A binder for this site on the PepSY domain-containing protein from Gammaproteobacteria faces a mixed chemical problem. Isoleucine, tryptophan and proline offer nonpolar surface, but they lie among arginines, aspartates and exposed backbone groups, which need polar partners if they are to give up their water.

The target sequence is: MFTIFFSLTFSAASVLADDECKDPIADWQPREMLKQKLEQQGWRVKRIRIDDGCYEVRAIDEQGRRVKATYAPASFTLLELEVKHDKPSEQQH

The starting design, a minibinder of 64 residues, is: DDDDDIDDAIDYLIYLIYQLRRENRGHKATRDDGDQDSSGSSSDLEKLIKILQEIIEKLLKKKD

The predicted pose of the binder on its target:
């Protein structure tokens, strides 16, 4: 019985529970670079903050939804995306 | 307000490091075939970048 599926016994499962931003500072890119990248994708970036070593983006996505997105500051990897419910300003046609 | 100032300071230092690396690469990219660039300046630039990175680390720890 060859349990090729030891996969559940992977140590890998014990891993990196929270994908907190652990990008080395040496590799960080300026916030403006992230803004330009997202705007090229059709986003309207409202602000980018540095929070817990991450870039926290508040923007309007290409579908017109208000979003909060967390990015790794060096790789610009999307770590978390939250679509906000509309505020009164979004209820207008 | 103090957190916003810290964010701005970090962003400026990251921008400065980014610009320093671009200028260093620009010099190498536009340099003549003779390879006349002062090799010593590259080592000093790396030391400066390391200092700036250490300051960024301290600022990040101040933010939480």
């Amino acid at each position: 019985m060859f349990t090729i599926f030891f996969s559940l016994t992977f140590s890998a499962a014990s891993v990196l529970a929270d994908d907190e931003c652990k990008d080395p500072i040496a590799d960080w890119q300026p916030r403006e670079m992230l803004k330009q990248k997202l705007e090229q994708q059709g986003w309207r970036v409202k602000r980018i903050r540095i929070d817990d070593g991450c870039y926290e983006v508040r923007a309007i996505d290409e579908q017109g939804r208000r979003v909060k997105a967390t990015y790794a500051p060096a790789s610009f990897t999307l770590l978390e995306l939250e679509v906000k419910h509309d505020k009164p300003s979004e209820q207008q046609h | 307000d103090d957190d916003d100032d810290i964010d701005d300071a970090i962003d400026y230092l990251i921008y400065l490091i980014y610009q320093l690396r671009r200028e260093n690469r620009g010099h190498k990219a536009t340099r003549d075939d003779g390879d006349q660039d002062s090799s010593g300046s590259s080592s000093d630039l790396e030391k400066l970048i390391k200092i700036l990175q250490e300051i960024i680390e301290k600022l990040l720890k101040k933010k939480d």

All structures and all shifts in binding described here are computed predictions, and none has been checked by experiment.

The binder meets the target with two helices. On the first, D4, D8 and D11 form salt bridges with the target's R49 or R31, D7 and I10 meet target I50, and I14, Y18 and R21 follow the target's A26 to P30 stretch. On the second, Q53, I56, E57 and L60 gather around target I25, while K63 reaches target I50. This design serves as the current lead until another scores above it.

The first design carries D11Y in the first helix, and the mutation is predicted to be tolerated, leaving the lead in place. The aspartate has both a salt bridge and a backbone hydrogen bond with target R31. Tyrosine gives these up, but lies against target R31 and I50 and hydrogen bonds to the backbone of target I48 and R49. Binder D8 also loses its salt bridge, so the new contacts may simply offset the old.

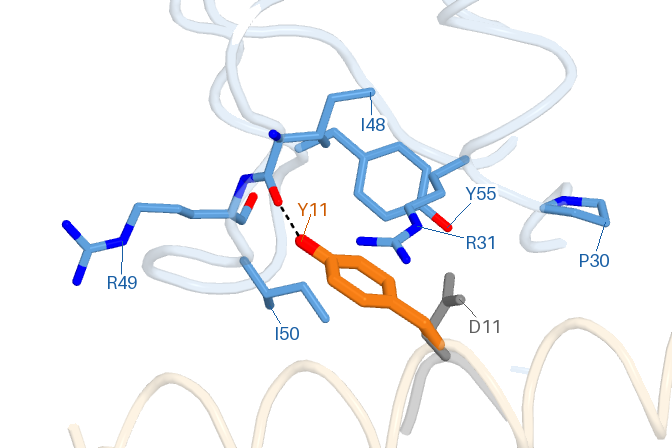
D11Y near target R31, I48, R49 and I50, with the old side chain in gray, the new one in orange and target residues in blue. In every panel, a dashed line is a polar contact in that particular model; the description keeps to bonds found in a majority of the models.

Pairing D7F with I14W gives a large predicted loss. In the lead, D7 hydrogen bonds to the backbone of target I50, and I14 rests on target W28, Q29 and P30. The variant cannot be placed reliably, so its contacts are unknown. Phenylalanine cannot make a side-chain hydrogen bond like aspartate's, and tryptophan may be too bulky, but the two effects cannot be separated.

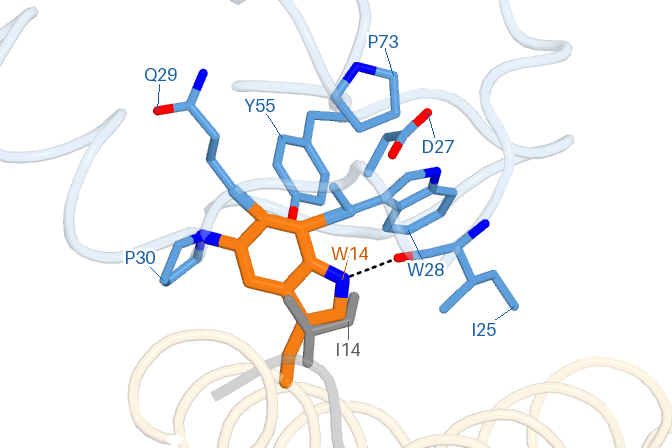
I14W beside target W28, Q29 and P30.

D11P/L60H scores far below the current lead. It replaces a partner of target R31 and a leucine that covers target I25 and W28, and no dependable binding geometry emerges. Since tyrosine is accepted at position 11, loss of the acid is an unlikely sole cause. Proline may disrupt the first helix, histidine may be too polar for the leucine's place, or both.

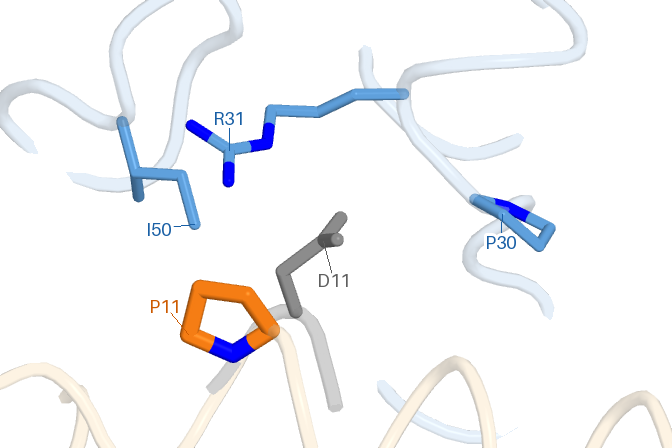
D11P, superimposed on the earlier design's pose, with target P30, R31 and I50.

With D4W/Y18W/E57W, predicted binding is essentially unchanged, and the mutations are not kept. W4 loses the salt bridge to target R49 and finds no lasting partner. W18 keeps target P30 and adds M33, while W57 stays on target I25. Elsewhere, binder D5 pairs with target R47 and D7 touches target R49. These positions seem to have room for large rings, although the set brings no net benefit.

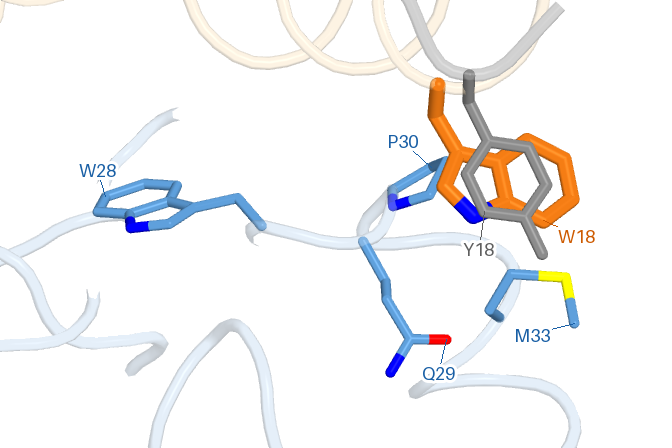
Y18W with target W28, Q29, P30 and M33.

R21L/E57K/L60F is predicted to be severely damaging. The lead's R21 hydrogen bonds to the backbone of target A26, while E57 and L60 lie against target I25, with the leucine also on target W28. The modelled complex is too uncertain to show new contacts. Removing the hydrogen bond donor, reversing a charge and enlarging the leucine could each contribute.

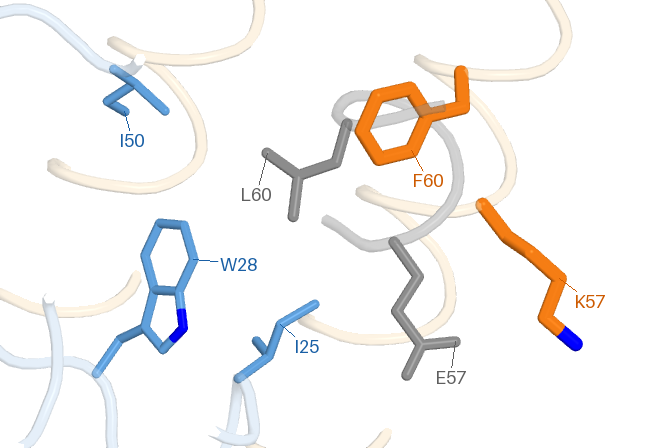
L60F and E57K, overlaid on the earlier design's pose, near target I25, W28 and I50.

The next design, I14K/L60P, brings a large predicted loss. Both original side chains touch target W28, one from each helix, and the variant has no trustworthy placement. Lysine would put a charge against largely nonpolar surface, and proline may distort the second helix. Either could undermine the contact around the tryptophan.

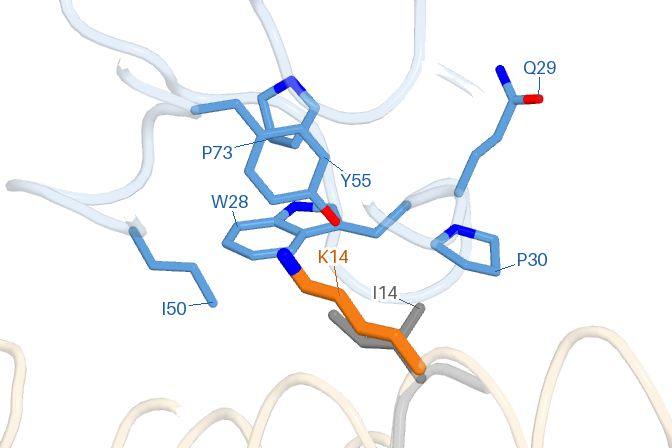
I14K, placed on the earlier design's pose, facing target W28, Q29 and P30.

E57R alone scores level with the current lead and is not adopted. Arginine leans on target I25 as glutamate does. That opposite charges serve equally here suggests that this second-helix contact uses the hydrocarbon portion of the side chain.

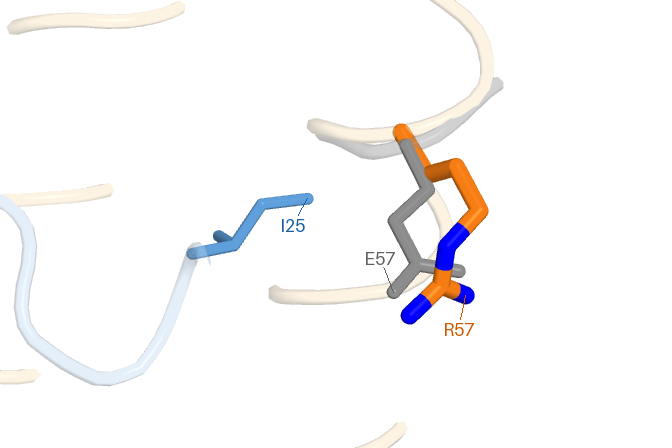
E57R next to target I25.

R21K/Q53R yields a predicted gain and becomes the current lead. On the first helix, K21 preserves the hydrogen bond to the backbone of target A26, settles against that residue and adds a salt bridge with target D27. On the second, R53 retains the glutamine's contact with target I25 but not with A26. The new ion pair is a plausible source of the gain, perhaps because the shorter lysine positions its charge better, though neither mutation is tested alone.

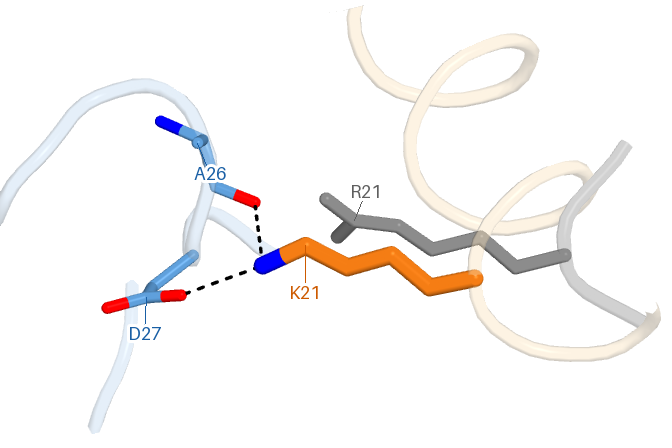
R21K alongside target A26 and D27.

On this lead, D7N/I56M is predicted to be strongly damaging. D7 bonds to the backbone of target I50, and I56 sits against target I25. Both replacements look mild, yet the variant yields no reliable complex. The site may need the carboxylate at position 7, the branched shape at position 56, or both.

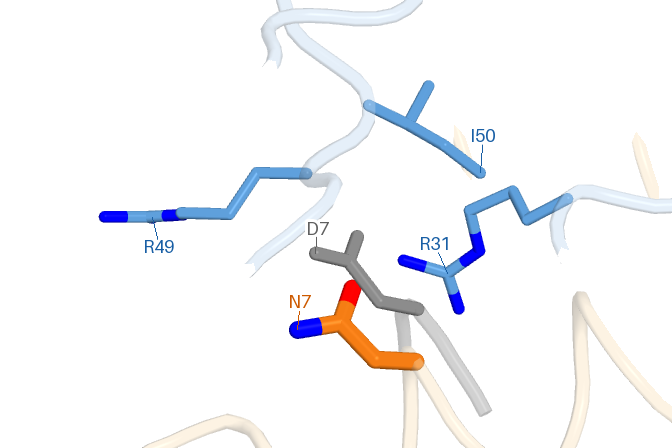
D7N among target R31, R49 and I50.

E57R is tried again, now alongside K21 and R53, and scores below the current lead. R57 still touches target I25, but K21 no longer rests against target A26. Position 53 lies one helical turn away, so repulsion between the two binder arginines may shift the interface. A mutation that is neutral in one background need not be neutral in another.

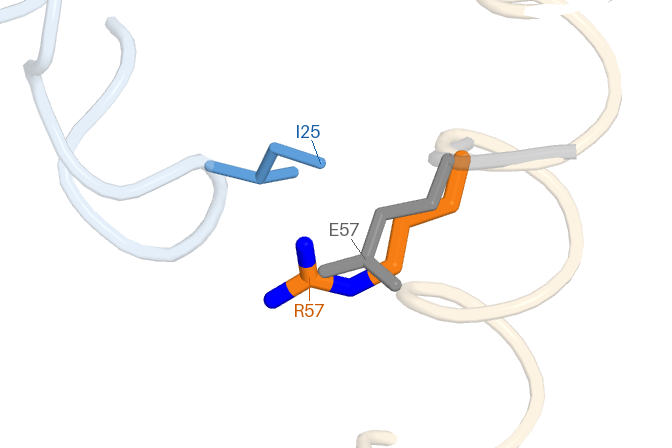
E57R and the neighboring target residue I25.

D33G, in the binder's connecting loop, makes no appreciable predicted difference and is set aside. Neither aspartate nor glycine holds a steady contact with the target, which fits the neutral result.

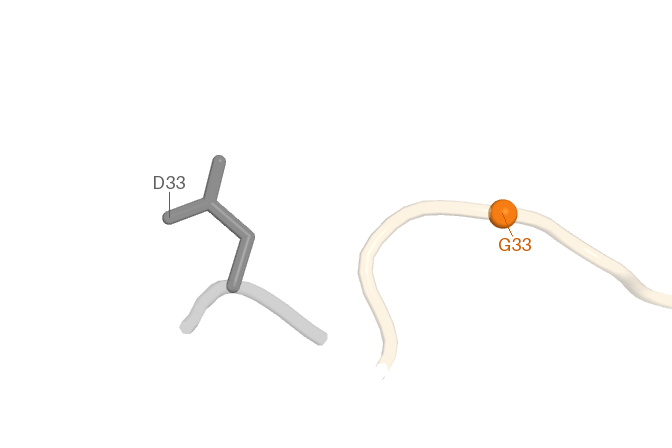
D33G, with the old binder superimposed on the new pose and no target residue near enough to draw.

I14V is predicted to be advantageous and joins R21K/Q53R in the current lead. Valine touches target W28, Q29 and P30 just as isoleucine does, so the contacts do not explain the gain. A compact nonpolar side chain may fit more easily. That would agree with the losses for tryptophan and lysine here, although both come with other mutations.

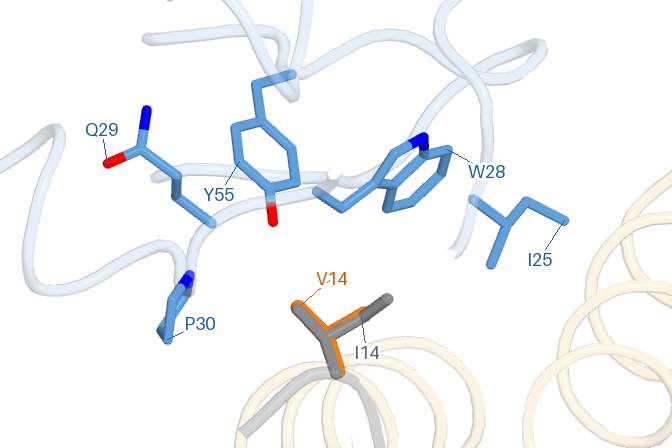
I14V against target W28, Q29 and P30.

The combination D11A/R22K/Q36G scores about even with the current lead, which stands. A11 still touches target R31, without the salt bridge or backbone hydrogen bond. V14 loses contact with target Q29 and P30, and L60 with target I25. Helix position 22 and loop position 36 have no stable target partner before or after. Once more, the acid at position 11 appears dispensable.

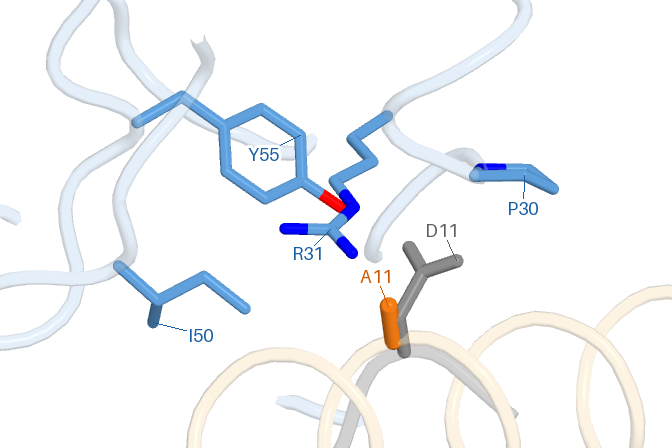
D11A near target P30, R31, I50 and Y55.

For D7E/L60Y/K63Q, the predicted loss is large. In the lead, D7 and K63 both hydrogen bond to the backbone of target I50, and L60 covers target I25 and W28. Where the variant would sit is unclear. Backbone bonds demand precise reach, which glutamate and glutamine may lack, and tyrosine may crowd the leucine's site. No single mutation can be blamed.

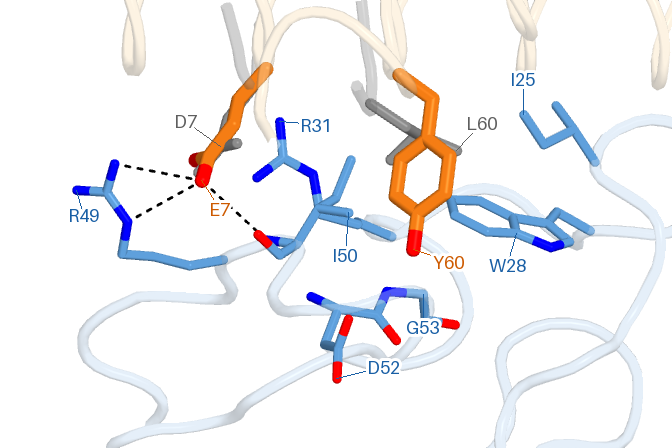
L60Y and D7E with target I25, W28, R49 and I50.

D1S/D3N/D11S scores far above the current lead and replaces it. S11 stays against target R31 and hydrogen bonds to it, in place of the aspartate's salt bridge and backbone bond. V14 loses its contacts with target Q29 and P30, and positions 1 and 3, at the binder's amino terminus, make no steady contact in either form. The contacts alone do not account for so large a predicted gain. Serine may be cheaper to bury than aspartate, or removing three acids may ease repulsion within a very acidic segment, but the credit belongs to the set.

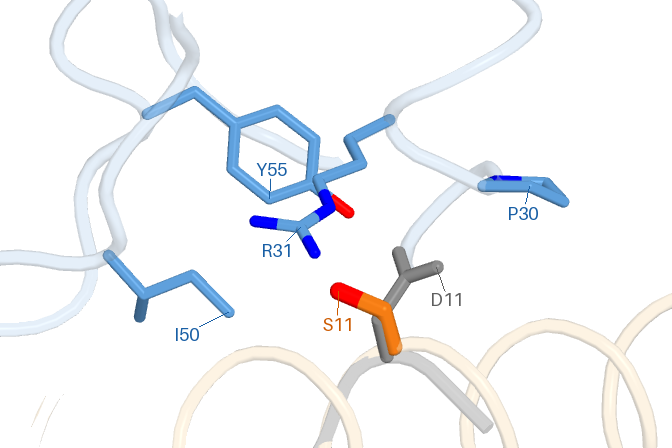
D11S beside target P30, R31, I50 and Y55.

D32G is predicted to be tolerated, without benefit, and is not carried forward. This loop position has no persistent target contact with either side chain. Binder L60 loses its contact with target I25, at no evident cost.

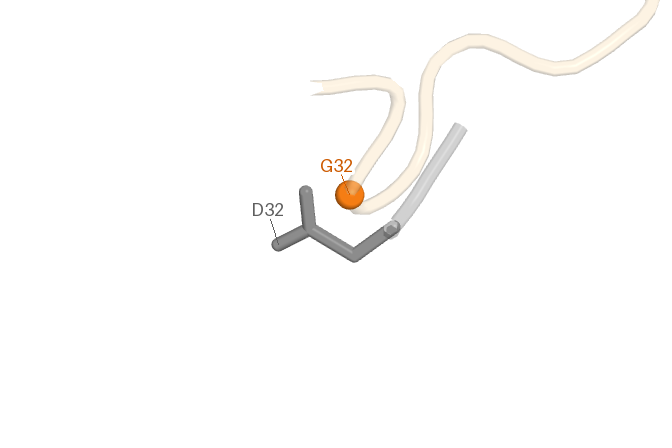
D32G, with no target residue close enough to show.

The best design overall combines D1S/D3N/D11S/I14V/R21K/Q53R. It scores far above the starting design, and its interface is modelled with confidence.

Its sequence is: SDNDDIDDAISYLVYLIYQLKRENRGHKATRDDGDQDSSGSSSDLEKLIKILREIIEKLLKKKD

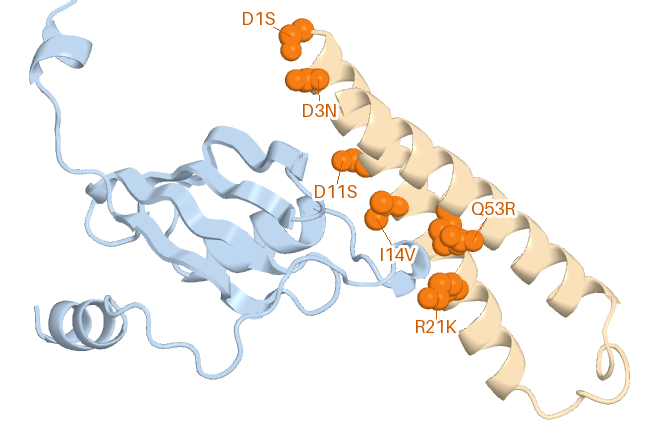
The whole final complex, with the target in pale blue, the binder in pale orange and side chains that differ from the start as orange spheres.

The predictions favor a binder with compact aliphatic side chains at the center and well-placed polar groups around them. Valine at position 14 and leucine at 60 cover target W28, while L60 joins R53, I56 and E57 around target I25. I10 meets target I50, I17 meets target A26, and Y15 and Y18 lie over target P30. Among the polar contacts, the favored arrangement keeps D7 and K63 bonded to the backbone of target I50, a lysine at 21 reaching target A26 and D27, and acids at 4 and 8 paired with target R47 and R31. Position 11 needs no charge, and the best design has a small hydrogen-bonding residue there, together with a less acidic amino terminus.

The predictions disfavor designs that replace D7 or L60, put a bulky or charged residue at 14, or introduce proline into the contact helices, though each of these warnings rests on combined mutations. They also disfavor arginine at 57 once K21 and R53 are present. Tryptophans at 4, 18 and 57 and glycines in the connecting loop offer no predicted advantage.